Reading a nanobody's interface with the kinase RsbW

The starting design is a nanobody that lies against two helices and the neighbouring strands of RsbW, a bacterial serine/threonine-protein kinase. The structures and binding effects described here may be plausible, but all are computed and none is measured.

Target sequence: MSGSAVSEHRLDFASPPDDVSAVHDFLAGVWGTEPTVGPEDRMAFELALIELASNVVEHAGGGARVACSLDLAVTGDGLEARLTDDGRPTSVDPSAAALPDASAESGRGLALVGMVVDELRYERDGDRNRWTVRRGRAADGAAH

Starting nanobody: EVQLVESGGGLVQAGGSLRLSCVASGITGDLIYMAWYRQPPGNERDWVATILLDYTYYADSVKGRFTVSRDNAKNTLYLQMNSLEPEDTATYYCWDRPRKIWGQGTLVTVSS

Computed backbone of the complex, before any changes:
Amino acid sequence: MSGSAVSEHRLDFASPPDDVSAVHDFLAGVWGTEPTVGPEDRMAFELALIELASNVVEHAGGGARVACSLDLAVTGDGLEARLTDDGRPTSVDPSAAALPDASAESGRGLALVGMVVDELRYERDGDRNRWTVRRGRAADGAAH
Amino acid sequence: EVQLVESGGGLVQAGGSLRLSCVASGITGDLIYMAWYRQPPGNERDWVATILLDYTYYADSVKGRFTVSRDNAKNTLYLQMNSLEPEDTATYYCWDRPRKIWGQGTLVTVSS
Repeated sequence: MSGSAVSEHRLDFASPPDDVSAVHDFLAGVWGTEPTVGPEDRMAFELALIELASNVVEHAGGGARVACSLDLAVTGDGLEARLTDDGRPTSVDPSAAALPDASAESGRGLALVGMVVDELRYERDGDRNRWTVRRGRAADGAAH
Repeated sequence: EVQLVESGGGLVQAGGSLRLSCVASGITGDLIYMAWYRQPPGNERDWVATILLDYTYYADSVKGRFTVSRDNAKNTLYLQMNSLEPEDTATYYCWDRPRKIWGQGTLVTVSS
């Protein structure tokens, strides 16, 4: 990946009291400053980040407060984001993220993320979870 | 071996309607994540509409006038275009996002 960041953006939030609307509001601000990110890429990346944030809040909370940070970079090559939380480790294997059957509701969001991004990774770093997603720009290699 | 073929384009008066089809051949699964793009003469290719699973999304310029749909039994993606305007004149392409395959396009000309 050759892109130096064109811009970098950060959101810190906690559940409770925050919910995924904080991510919606954050992204609206980012898009307002990044006119070069096309509307399909905005839609797809927002879908991915909302699903990840919802999954983190639902999984990591366990009735306790979860603190999260979301770092988003717009690069020449596309979009990259990291969502870090201090919650419990995930029980879902993101390397095997496939669309679950209708009865596997907790895994459906990760399968959706995998469909709209080019890269999805999870790692446990000490007592923190880190989710990384990357999506190349829709116009790459398509303009013919 | 996978191919996308668009059809249904043509000349239409402003205010009229057209229905575009995109037939996929050589695929081994459902059309899960598909989009329509258009390229006006002398311009960049612009996003029009996306269908992802059961969800549909539209560019602001076509919202309320265009409808994307899919028939997986026929491996076909559709774009219903109503209330056409001269600025809708373009070559319309279907795009299979996971397979990264474009169709060859179908020309829509909207006369005033």

Residues are numbered sequentially along each chain, without an antibody numbering scheme. The binder's CDR2 covers a hydrophobic patch, with L52 against the target's L112 and V116, L53 against M115, and Y57 against M43. Beside this patch, the target's E40 takes hydrogen bonds from the binder's Y33, Y37 and T50, while framework residue W47 rests on P39 and E40. Y33, in CDR1, also hydrogen-bonds to the target's R135 and leans on M115 and V116. In CDR3, K100 forms a salt bridge with the target's D118, and R97 lies near the similarly charged R135.

Each trial makes substitutions in the running best, initially this design, and is compared with it.

If the binder undergoes R97H and K100F, both in CDR3, its complex with the target is predicted to form far less readily. Histidine might ease the repulsion between position 97 and the target's R135, but phenylalanine cannot replace the salt bridge from K100 to the target's D118. The variant finds no reliable placement, so the cost of removing this loop's positive charge is an inference. The running best is unchanged.

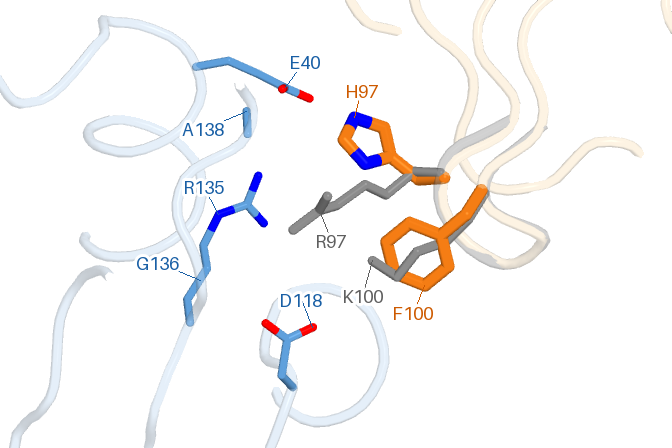
R97H and K100F laid onto the earlier pose near the target's D118 and R135, with old side chains gray, new ones orange and target residues blue. These views use one predicted model apiece and draw its polar contacts as dashes; the text follows the consensus of the predictions, so the two can differ.

For L52I and L53F in CDR2, the computed result is tighter binding. Isoleucine at 52 keeps contact with the target's L112 but gives up V116, while phenylalanine at 53 reaches L112 as well as M115. A broad ring may cover these nonpolar helix residues better, though the pair does not reveal which substitution helps. Both are carried forward. In this new running best, the binder's R97 also forms a salt bridge with the target's D118 and a hydrogen bond to the backbone of G136.

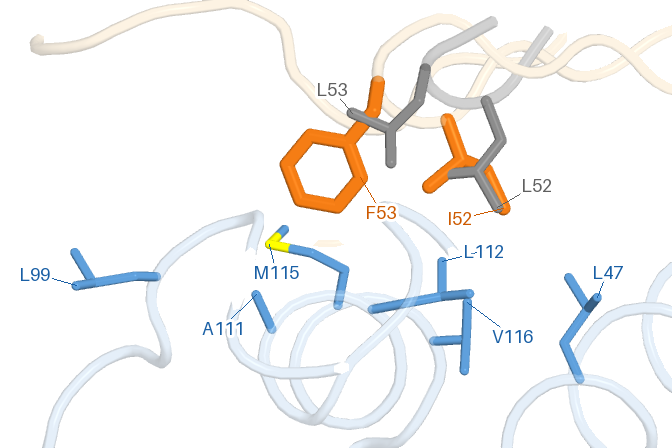
L52I and L53F beside the target's L112, M115 and V116.

With Y57L in CDR2 and K100F in CDR3, predicted engagement with the target fades sharply. The binder adopts a different pose. Where Y57 lay on the target's M43 and L47, leucine meets M43 and V116, and F100 ends up against the target's E58 and E105, with the bridge to D118 gone. Losing either the ring or the charge could have unseated the binder, and neither substitution is kept.

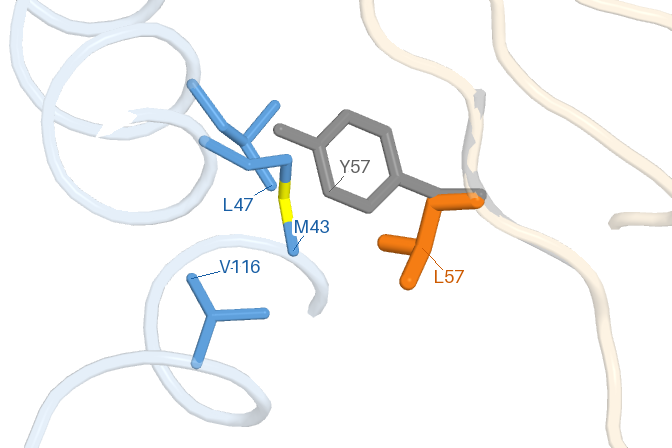
Y57L near the target's M43, L47 and V116, with the old binder laid onto the new pose.

With T50I and F53Y, both in CDR2, the modelled association seems to deteriorate badly, and no dependable pose emerges. T50 touched the target's M43 and hydrogen-bonded to E40, a bond that isoleucine cannot make. Tyrosine adds a hydroxyl to a ring that sat on the target's L112 and M115. Either change could leave a polar group without a partner, so the running best stands.

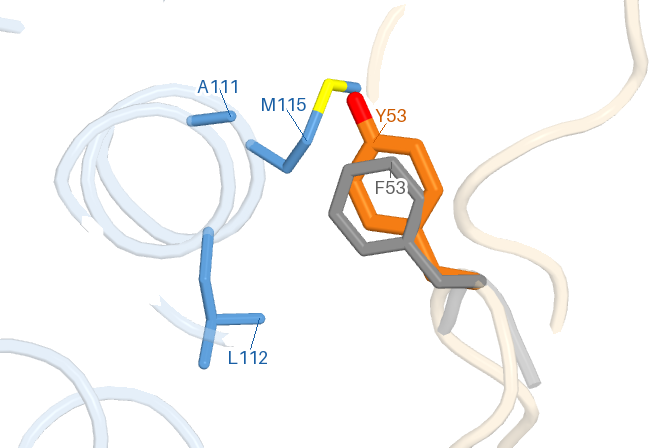
F53Y laid onto the earlier pose near the target's A111, L112 and M115.

With Y55F in CDR2 and R97Y in CDR3 in place, predicted binding falls steeply. Phenylalanine lacks the hydroxyl available to Y55, which hydrogen-bonded to the backbone of the target's G107. Tyrosine at 97 lacks the charge that paired with the target's D118. The variant cannot be placed with confidence, leaving no trustworthy new contacts to compare, and it is set aside.

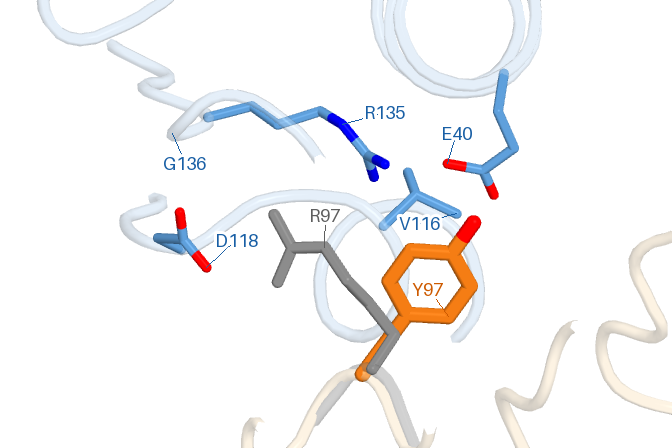
R97Y laid onto the earlier pose near the target's D118, R135 and G136.

If CDR2 takes T50I and Y57F, the complex is expected to form much less readily. F57 still lies on the target's M43 and L47, but the pose changes, and I50 meets L112 where threonine had bonded to E40. Both trials containing T50I fare poorly, which suggests that the threonine hydroxyl helps position the binder, although a second substitution is present each time. The running best stays.

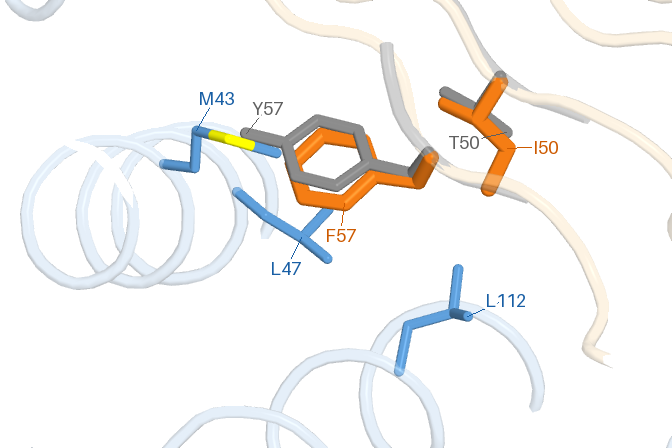
T50I and Y57F near the target's M43, L47 and L112, with the old binder laid onto the new pose.

The computed result for Y57W in CDR2 and R97P in CDR3 is far weaker binding. The binder docks differently, with tryptophan leaving the target's M43 and L47 for V20, H24 and I50, and hydrogen-bonding to S21 and H24. Proline, which has no charge and restricts the loop's backbone, lands on the target's M43, away from D118. New contacts need not mean a better interface when they replace the old ones, and this pair is dropped.

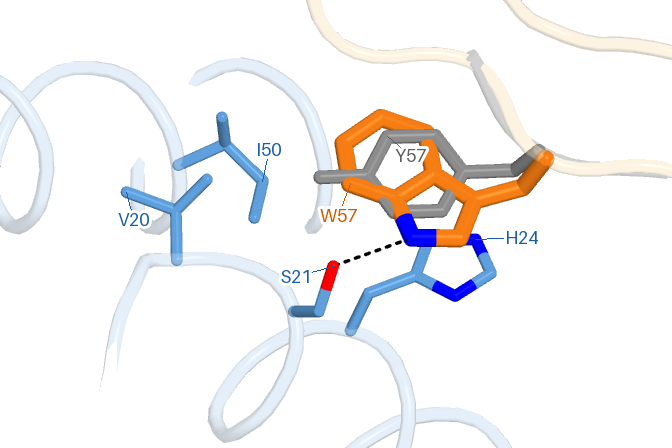
Y57W near the target's V20, S21, H24 and I50, with the old binder laid onto the new pose.

For the variant with Y57E in CDR2 and R97D in CDR3, predicted engagement fades greatly. Aspartate does form a salt bridge with the target's R135, but it gives up D118 and G136 and sits near the negative E40. Glutamate at 57 retains the target's M43 and loses L47. As the pose shifts, the binder's Y37 settles against the target's E40, and its K100 comes near the positive R135. Reversing the charge appears to trade one repulsion for others, while an acid probably suits the nonpolar patch poorly. Neither substitution is retained.

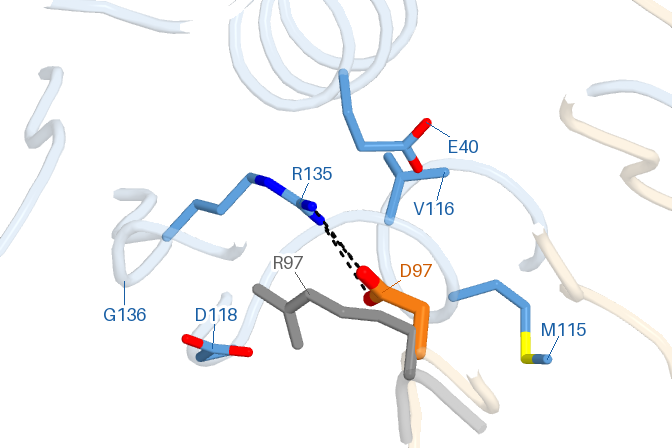
R97D among the target's E40, D118, R135 and G136.

With I32F in CDR1 and K100H in CDR3, association seems to deteriorate severely in the prediction. I32 had rested on the target's M115, but in the altered pose F32 meets V20. Histidine, mostly neutral at physiological pH, leaves the target's D118 and hydrogen-bonds to E58 and E105. As with phenylalanine at 100, losing the charge may release CDR3 from its site, although the added bulk at 32 could also contribute. The running best holds.

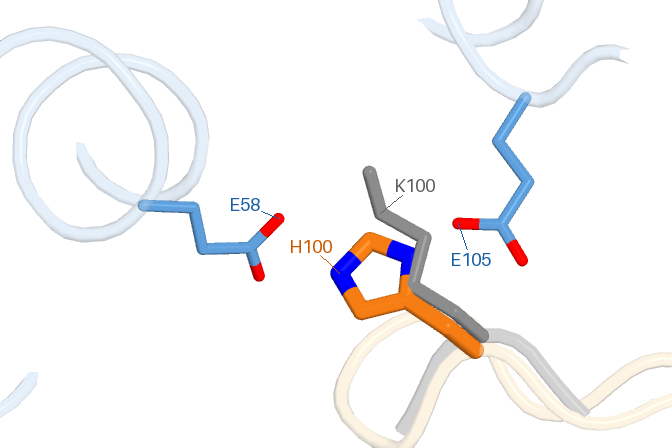
K100H near the target's E58 and E105, with the old binder laid onto the new pose.

With I52Y in CDR2 and R97L in CDR3 in place, computed binding falls a long way. A large ring replaces the compact isoleucine that touched the target's L112, and leucine cannot reproduce arginine's bonds to the target's D118 and G136. Crowding and lost polar contacts are both plausible causes, but there is no credible pose to distinguish them. The variant goes no further.

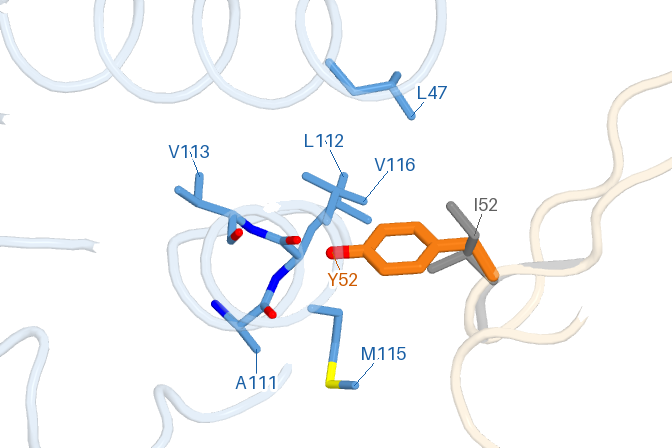
I52Y laid onto the earlier pose near the target's L112, M115 and V116.

If the binder undergoes Y55L in CDR2 and K100R in CDR3, the complex is predicted to form more readily. Leucine gives up the hydrogen bond to the target's G107 and lies against L112, extending the binder's nonpolar cover of that helix. Arginine preserves the salt bridge with the target's D118. The G107 bond is evidently dispensable here, so its loss alone is an unlikely explanation for the earlier Y55F and R97Y result. Both substitutions enter the running best.

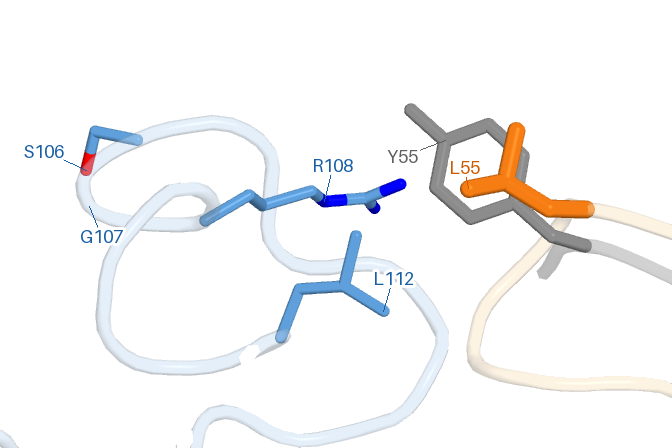
Y55L beside the target's G107, R108 and L112.

For D30S in CDR1 and D54V in CDR2, the computation gives much weaker binding and no settled pose. D30 had no consistent contact with the target, whereas D54 formed a salt bridge with the target's R108, on the same helix as L112. Valine cannot pair with that charge, making D54V the likelier cause, though an indirect effect of D30S remains possible. Both aspartates stay.

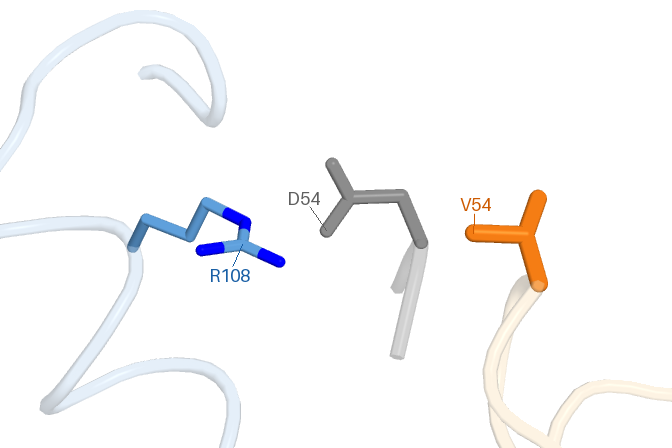
D54V beside the target's R108.

With Y33F in CDR1 and F53W in CDR2, the variant's predicted engagement fades drastically. Y33F keeps the ring but removes the hydroxyl that linked the target's E40 and R135. Tryptophan asks for more room where F53 lay on the target's L112 and M115. No convincing pose results, so the share due to lost hydrogen bonds or extra bulk is unknown. The running best is kept.

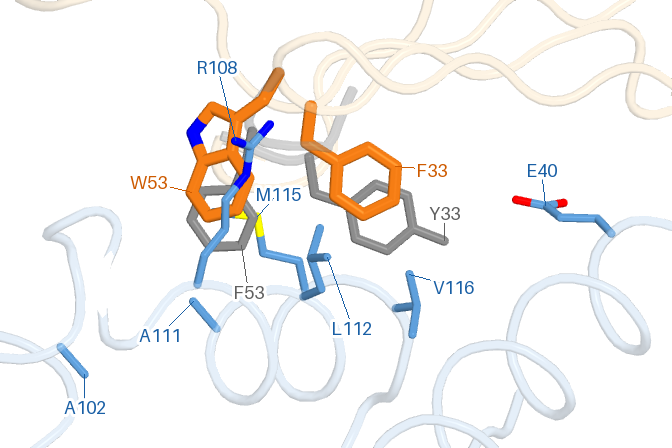
Y33F and F53W near the target's E40, L112, M115 and V116.

With I32V in CDR1 and R97K in CDR3, the modelled association seems to deteriorate. Valine still touches the target's M115, but lysine loses arginine's contacts with D118 and G136 and bonds to the backbone of the target's terminal H144. The pose shifts, bringing the binder's Y37 and W95 against the target's A143. It also breaks the hydrogen bonds from the binder's Y33 and T50 to the target's E40, and from Y33 to R135. Charge alone may be insufficient at 97, where arginine's broad tip can bond in several directions, but I32V could share the responsibility. Neither is carried forward.

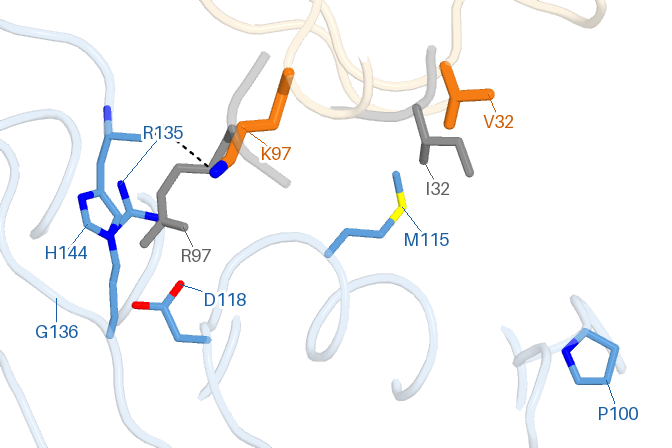
I32V and R97K near the target's M115, D118, R135, G136 and H144.

With T50R and L55F in place in CDR2, expected binding falls heavily, and the binder has no reliable position. Arginine could in principle pair with the target's E40, but it is much longer than the threonine that fitted beside E40 and M43. Phenylalanine replaces the leucine on the target's L112 with a wider, stiffer group. Poor fit is a reasonable guess at either position, and the running best remains.

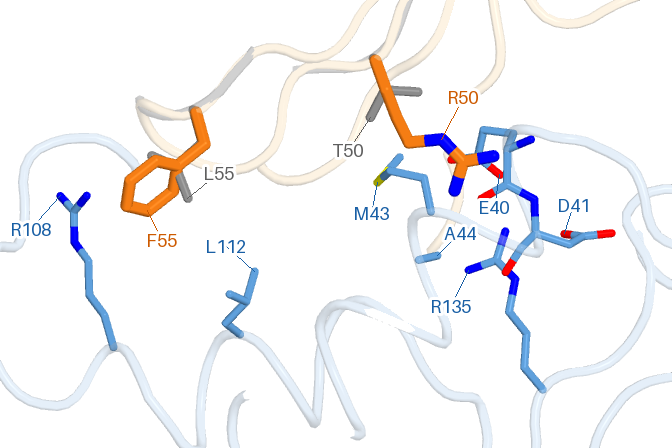
T50R and L55F laid onto the earlier pose near the target's E40, M43 and L112.

If the binder undergoes F53L in CDR2 and R100K in CDR3, the complex is predicted to form about as readily. Leucine keeps the target's M115 and loses L112, while lysine maintains the bridge to D118. Both substitutions restore starting residues, leaving only L52I and Y55L. This suggests that those two account for much of the predicted gain, although the contacts do not explain a benefit from I52. The running best is not replaced.

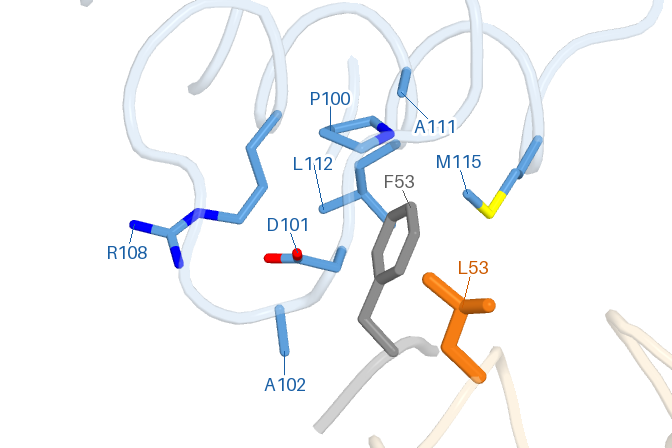
F53L beside the target's A111, L112 and M115.

The best design overall carries L52I, L53F, Y55L and K100R. It is predicted to bind far better than the starting design, with moderate confidence in the modelled interface.

Final nanobody: EVQLVESGGGLVQAGGSLRLSCVASGITGDLIYMAWYRQPPGNERDWVATIIFDLTYYADSVKGRFTVSRDNAKNTLYLQMNSLEPEDTATYYCWDRPRRIWGQGTLVTVSS

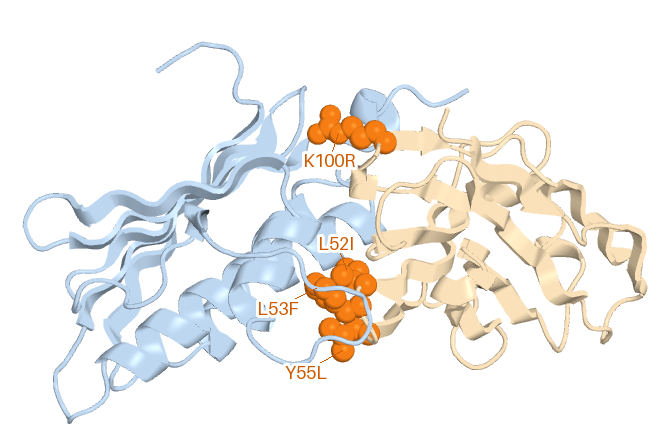
The whole final complex, with the target pale blue, the binder pale orange and side chains that differ from the start as orange spheres.

The predictions favor a binder that covers this target's nonpolar helix surfaces while pairing with the charges around them. Against the target's L112 and M115, they favor isoleucine at binder positions 32 and 52, leucine at 55, and phenylalanine or leucine at 53. The binder's W47 and Y57 supply aromatic cover around the target's M43. The polar anchors are the hydroxyls of Y33 and T50 for the target's E40, the acid of D54 for R108, and arginine at 97 with arginine or lysine at 100 for D118.

The predictions argue against removing those hydroxyls or charges, replacing R97 merely because it lies near the target's R135, or putting larger rings at binder positions 32, 52, 53 and 57. Because every trial changes two residues, these preferences are inferences, best supported where the same pattern recurs with different partners.